Interviewer: The target is a DUF2286 domain-containing protein from Thermoproteaceae.

Target sequence: MYRVYDRRVEIPIRISKGADEQARLRKLERWPREAGMTVVLDESGSNFSKLVQIYAADYGLELGEKKWDVKTEGDTIRAKLEIPLLKGGEVKGVAVMDVQIPKTPGGEEGNNVVYTADVQYYIEIDEQVLAESTTSGVVEFTL

Starting minibinder: MVEVRIRFESNNDAPVPPDEEELRALFREFVEEYIDRDGPATGQGLLINLIMLYQEYIARKARAQ

Predicted complex (target, then binder):
Amino acid sequence: MYRVYDRRVEIPIRISKGADEQARLRKLERWPREAGMTVVLDESGSNFSKLVQIYAADYGLELGEKKWDVKTEGDTIRAKLEIPLLKGGEVKGVAVMDVQIPKTPGGEEGNNVVYTADVQYYIEIDEQVLAESTTSGVVEFTL
Amino acid sequence: MVEVRIRFESNNDAPVPPDEEELRALFREFVEEYIDRDGPATGQGLLINLIMLYQEYIARKARAQ
């Protein structure tokens, strides 16, 4: 069993000027101001389900109902998602994702907006952890 | 000109190291699509999608072996 040490992935993406660029810039400027938590939770759940299905398919398991537990702890929102893994209605495993997100984006030095998130997950079938990760991520917009 | 910089630190276990060029292409395509989508979009949502896309990529690479 090996660890992957892709500890840092940096991808610069530049949005050029033009008519389409103006529409894109207006979207990006609104992102810090929009109440986005419902979107974040919906998309996180959908994406996590896709990941879980990769493992569940190997065992012939179906994903049960998603259960969310969302709390605000000071300036941090903590959202935990649990998905039971079923065979014939019987629970054979569980997938858990735990996300921590600051309530307010950081970075306003110059023209920066910085989003951060910490995500932990694990997928357990028959009391064996098949996959787990802790990921810290940052997206920085420079206008 | 707007620059979007994406940084992750992750401790996945996997039998195959990620291909940086392939991953960069995957992320660029997703970011371009996400910015242009017809629906609610947020920077926080983008970040979470990218983290999960990375995890999905790792899982698929492991399965392809």

Designer: All structures and binding effects here are predicted, not measured.

Interviewer: The first mutant combines Val4Phe and Arg63His. Binder Val4 touches target Phe141, and binder Arg63 forms a salt bridge with target Asp58. How would these substitutions change engagement?

Designer: Predicted engagement is about unchanged, so the starting sequence remains the working design. The phenylalanine adds target Ile15 and Leu25, while the histidine only hydrogen-bonds to Asp58. Extra packing may offset the lost charge pair.

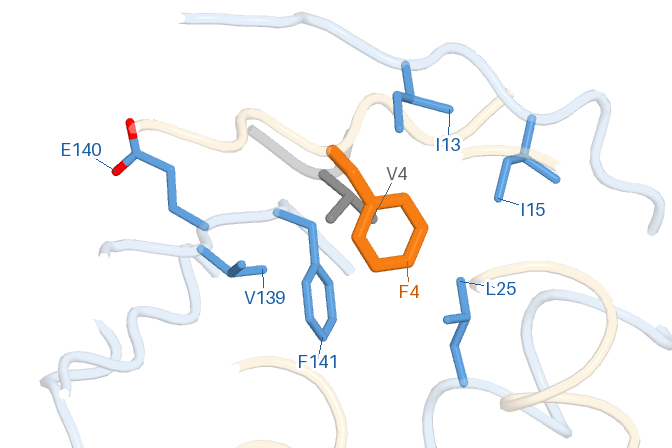
Val4Phe near target Ile15, Leu25 and Phe141, with the old side chain gray, the new orange and target residues blue. Dashes in these pictures mark polar contacts in a single prediction; the description keeps to bonds found in a majority of the models.

Interviewer: Binder Ile6 rests against target Ile13 and Val139, and binder Asn12 hydrogen-bonds to target Ser133. Is binding better after Ile6Val and Asn12Thr, or not?

Designer: Better, as modelled, and both enter the working design. Valine loses that packing but keeps its backbone bond to target Ile11, and threonine still bonds to Ser133. These contacts don't explain the gain, though both β-branched residues generally suit strands.

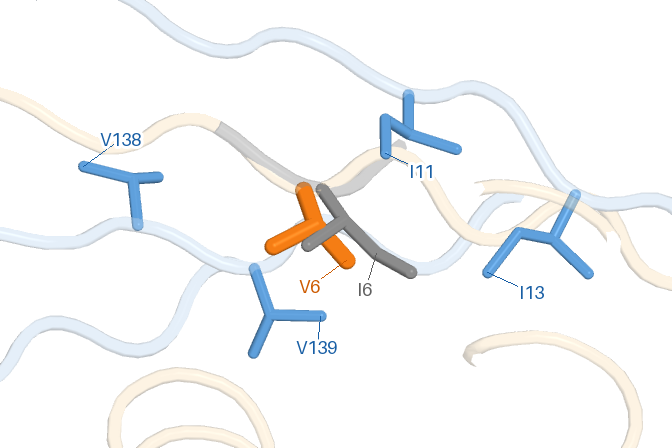
Ile6Val beside target Ile11, Ile13 and Val139.

Interviewer: Binder Asn11 bonds to target Ser133 and Thr134, while the binder's loop residue Asp13 grazes target Val4. Would ordering Asn11Arg with Asp13Asn give me a better binder?

Designer: No, a worse one is predicted. The arginine pairs with target Asp6, and the asparagine reaches target Tyr2, Ala131 and Glu132. However, binder Ile48 loses target Met97 and Val99, which may outweigh those gains.

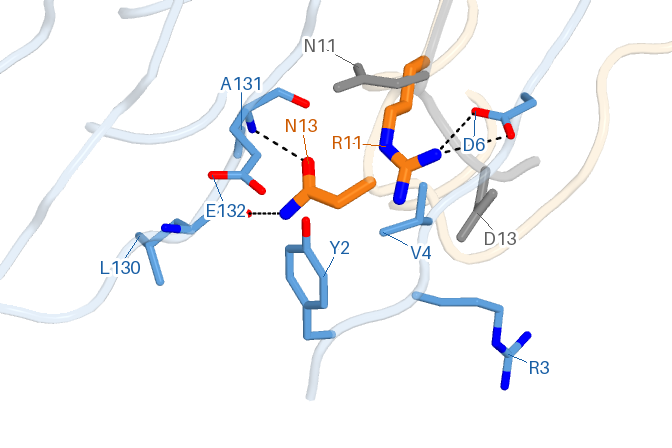
Asn11Arg and Asp13Asn near target Tyr2, Asp6 and Glu132.

Interviewer: Are Glu3Leu, Arg28Lys and Tyr54Phe together deleterious? The old residues contact target Thr142, Ile13 and Val9, respectively.

Designer: Yes, deleterious in the prediction. Those contacts survive, and the leucine adds target Pro12. Binder Ile48 again loses packing, a possible cause that can't be assigned to one substitution.

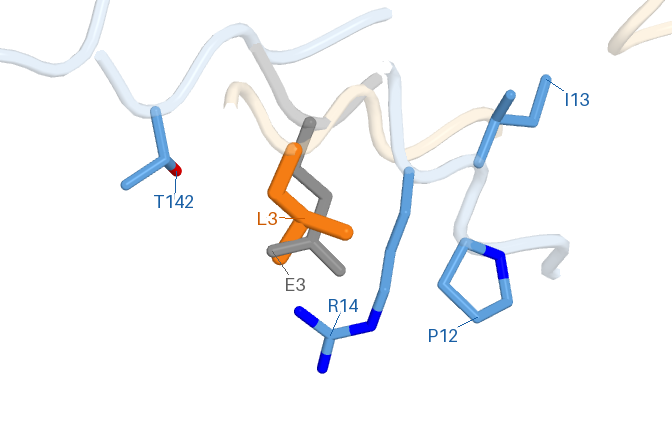
Glu3Leu beside target Pro12, Arg14 and Thr142.

Interviewer: In the binder's helices, Phe30 touches target Asn47, Ile35 lies against target Ile15, Arg24, Leu28 and Trp31, and Arg63 pairs with target Asp58. How would Phe30Ser, Ile35Met and Arg63Ile change engagement?

Designer: They weaken predicted engagement. Serine makes no lasting contact, methionine exchanges Leu28 and Trp31 for target Glu21 and Leu25, and isoleucine cannot form the salt bridge. Any of these could contribute.

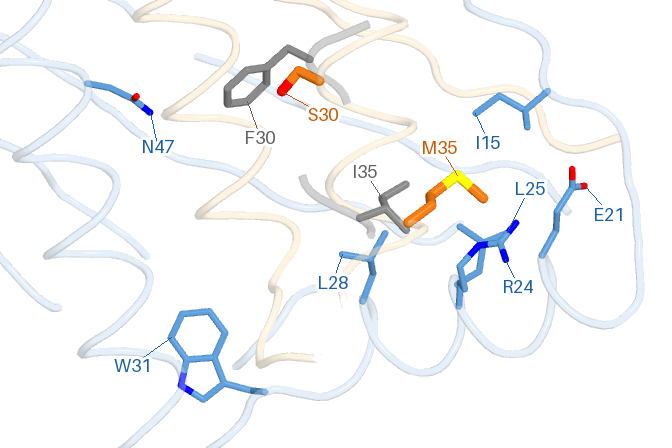
Ile35Met and Phe30Ser with target Arg24, Leu28, Trp31 and Asn47.

Interviewer: Binder Glu9 pairs with target Arg8 but sits near the target's like-charged Asp6. Binder Gln55 bonds to target Tyr121 and Ser133. Is binding better after Glu9His and Gln55His?

Designer: No, it's predicted to be worse. Binder His9 bonds to Asp6, and binder His55 to target Ser133 and Thr135. The salt bridge goes, as does some packing by distant binder Val2, but the cause is unclear.

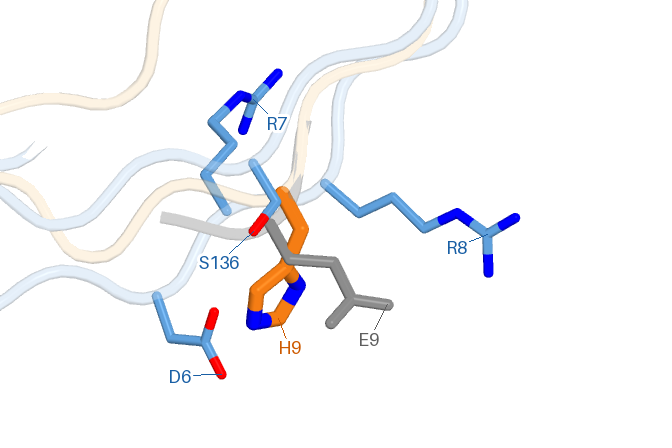
Glu9His near target Asp6, Arg8 and Ser136.

Interviewer: Binder Phe8 touches target Val9 and Thr135, binder Asn11 bonds to target Ser133, and binder Ala14 has no stable partner. Would ordering Phe8Leu, Asn11Arg and Ala14Ile give me a better binder?

Designer: Yes, a better one is expected, and all three join the working design. Leucine keeps the backbone bond to Val9, arginine pairs with target Asp6, and isoleucine meets target Ala131 while its backbone bonds to target Arg7. This may anchor the strand's end and adjoining loop. Asn11Arg also appears in a losing mutant, so it can't take the credit alone.

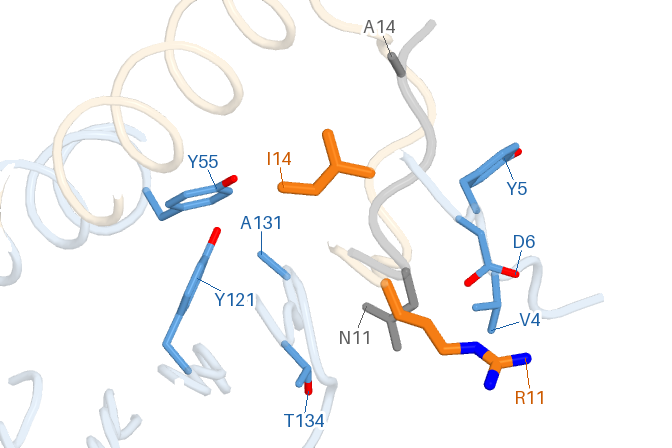
Asn11Arg and Ala14Ile near target Val4, Asp6 and Ala131.

Interviewer: Are Glu9His and Gln55His deleterious on this background? Binder Glu9 still pairs with target Arg8, and binder Gln55 now bonds to target Thr135.

Designer: No, they are computed to be roughly neutral. Binder His9 touches Arg8 and bonds to target Asp6, while binder His55 preserves the glutamine's contacts. The pair's effect apparently depends on the surrounding sequence. Neither is kept.

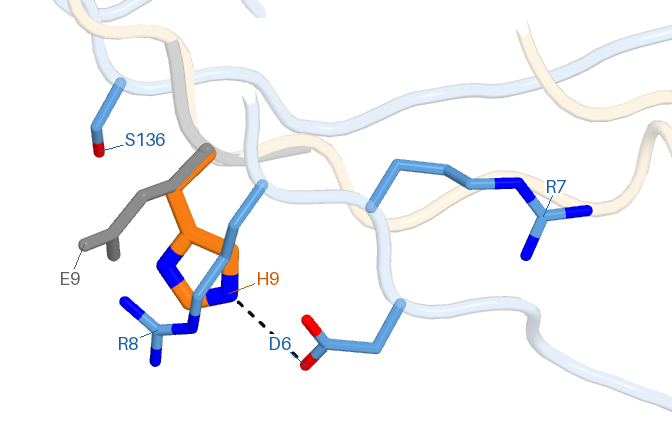
Glu9His with target Asp6, Arg7 and Arg8.

Interviewer: How would Glu3Asp, Glu9His and Pro15Gly change engagement? The old side chains touch target Pro12, Arg8 and Tyr5, respectively.

Designer: Modelled engagement stays about level, so the working design stands. The aspartate gains a salt bridge to target Arg14, the histidine hydrogen-bonds to target Asp6 and Arg8, and the glycine loses Tyr5. Gains and losses may cancel.

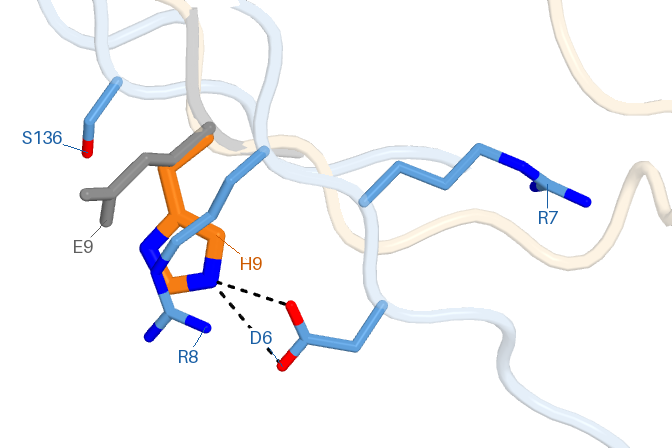
Glu9His among target Asp6, Arg8 and Ser136.

Interviewer: Binder Glu9 has its bridge to target Arg8, while the binder's loop residue Asp38 makes no consistent contact. Is binding better after Glu9His and Asp38Pro, or not?

Designer: It's predicted to be far worse, with no reliable bound arrangement. Since Glu9His is tolerated in other mutants of this design, suspicion falls on the proline, which may distort the loop between the helices.

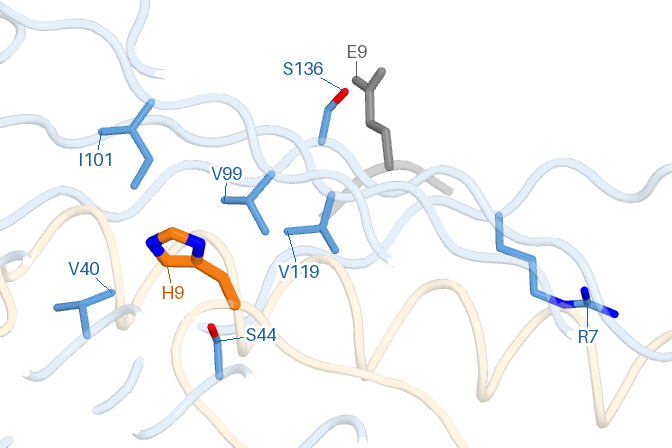
Glu9His, laid onto the working design's pose, with target Arg7 and Ser136.

Interviewer: Binder Thr12 touches target Ser133 and bonds to the backbone of target Glu132. Binder Val16 just brushes target Arg7. Would ordering Thr12Leu with Val16Tyr give me a better binder?

Designer: No, a worse one by prediction. Leucine reaches Arg7 but gives up both contacts, and tyrosine adds almost nothing. Losing the threonine's hydroxyl is a plausible cause.

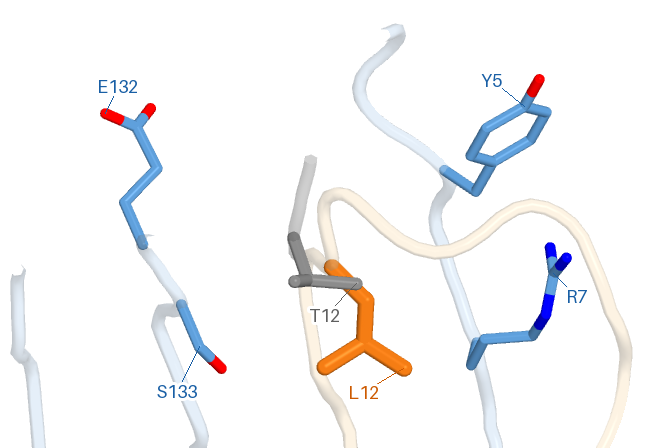
Thr12Leu near target Arg7, Glu132 and Ser133.

Interviewer: Are Glu3Asp, Pro15Gly and Gln44Glu deleterious? The first two positions touch target Pro12 and Tyr5, and Gln44, in the binder's second helix, lies against target Ile101 and Tyr115.

Designer: No, they are about neutral as modelled, and aren't carried forward. The glutamate keeps that packing and pairs with target Arg33, while the aspartate pairs with target Arg14. The new salt bridges may merely compensate for lost packing on Pro12 and Tyr5.

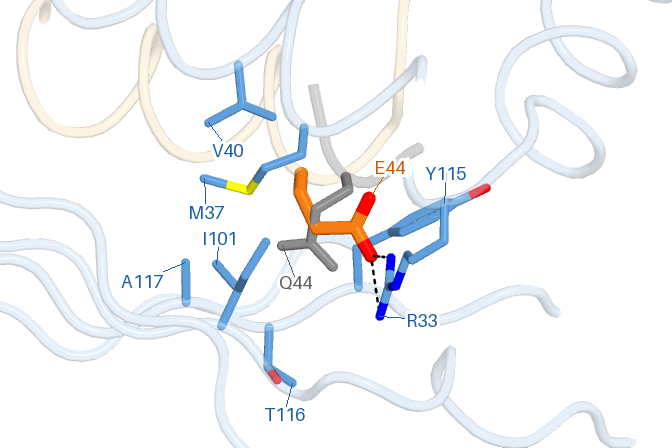
Gln44Glu beside target Arg33, Ile101 and Tyr115.

Interviewer: Binder Leu8 makes a backbone bond with target Val9, binder Phe27 covers target Ile11, and binder Ile35 meets target Ile15, Arg24 and Leu25. How would Leu8Lys, Phe27Tyr and Ile35Gly change engagement?

Designer: They greatly weaken predicted engagement, leaving no trustworthy complex to inspect. Adding a charge and a hydroxyl while removing a nonpolar side chain probably disrupts hydrophobic packing, though the effects can't be separated.

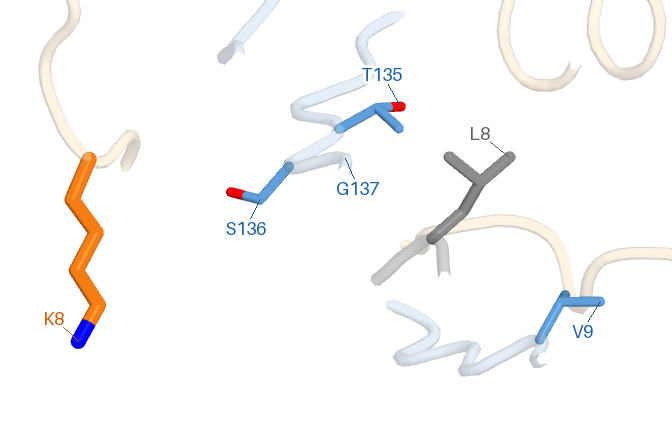
Leu8Lys, laid onto the working design's pose, near target Val9 and Thr135.

Interviewer: Besides its packing, binder Gln44 bonds to the backbone of target Thr116. Binder Leu46 only skims target Leu28 and Val139. Is binding better after Gln44Lys and Leu46Ala?

Designer: No, computed binding is much worse. Lysine leaves target Ile101, Tyr115 and Thr116 for the backbone of target Lys103, and alanine grazes target Phe141. A positive charge may be unwelcome near target Arg33, or the leucine may support the binder's fold.

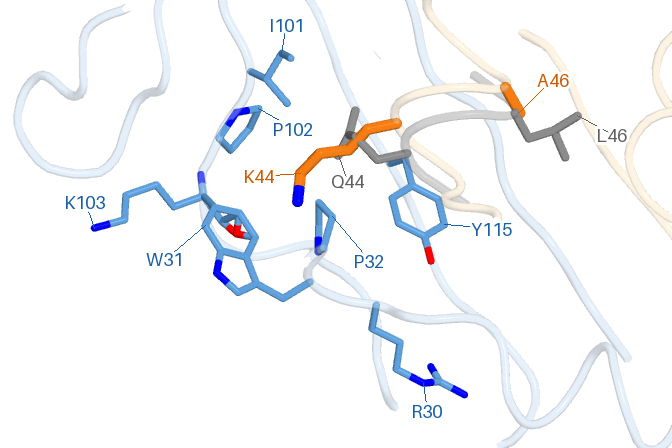
Gln44Lys and Leu46Ala with target Ile101, Lys103 and Tyr115.

Interviewer: Binder Val4 sits against target Ile15, and binder Ala59 against target Tyr55. Would ordering Val4Lys with Ala59Phe give me a better binder?

Designer: No, a far worse one is expected, and its placement is uncertain. Position 4 accepts phenylalanine in an earlier mutant, so charge seems a likelier problem there than size. The new ring at 59 could also crowd Tyr55.

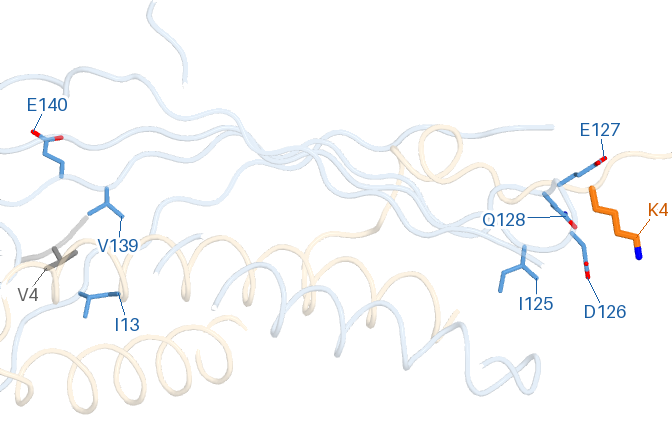
Val4Lys, laid onto the working design's pose, with target Ile13 and Val139.

Interviewer: Binder Thr12 and Asp13 both bond to the backbone of target Glu132, and the aspartate also touches target Tyr2 and Ala131. Are Thr12Asn and Asp13Glu deleterious?

Designer: Yes, severely so in the prediction, with no dependable binding mode. The starting design accommodates asparagine at 12, so the longer glutamate may fit this loop poorly, although reversing Asn12Thr could also hurt.

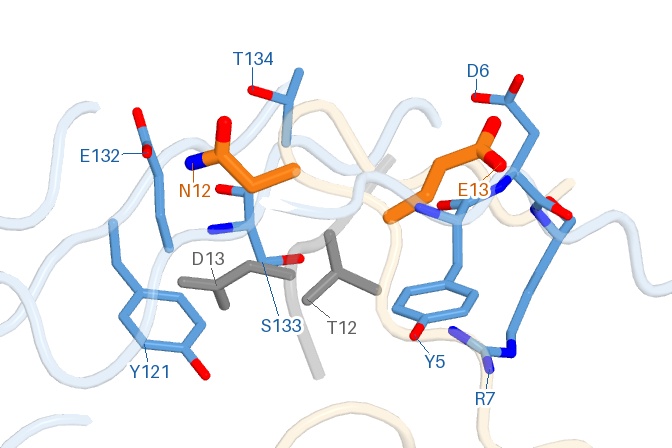
Asp13Glu and Thr12Asn, laid onto the working design's pose, near target Tyr5, Glu132 and Ser133.

Interviewer: Which design comes out best?

Designer: The one carrying Ile6Val, Phe8Leu, Asn11Arg, Asn12Thr and Ala14Ile. It is predicted to bind far better than the start, with a confidently modelled interface.

Final sequence: MVEVRVRLESRTDIPVPPDEEELRALFREFVEEYIDRDGPATGQGLLINLIMLYQEYIARKARAQ

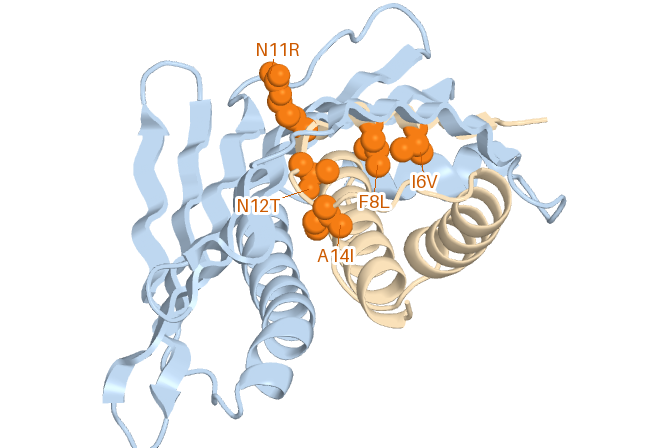
The final complex, with the target pale blue, the binder pale orange and the substituted side chains as orange spheres.

Interviewer: What does this target want from a binder?

Designer: The predictions favor a strand whose backbone pairs with two target strands, one along Tyr5 to Ile13 and the other along Glu132 to Glu140. On the binder, they favor nonpolar residues at 4, 6 and 8, followed by the combination of Arg11, Thr12, Asp13 and Ile14. Positions 3 and 9 appear more forgiving.

In the binder's helices, they favor keeping hydrophobic Phe27 and Ile35 against target Ile11 and Ile15. Binder Leu47, Ile48, Ile51 and Met52 cover the target patch around Met97, Ala117 and Val119, though no mutant varies them. Position 44 takes glutamine or glutamate.

They disfavor mutants with lysine at 4, 8 or 44, proline at 38, truncated side chains at 35 or 46, or larger ones at 12 and 13. Each of those warnings comes from combined substitutions, so individual blame remains an inference.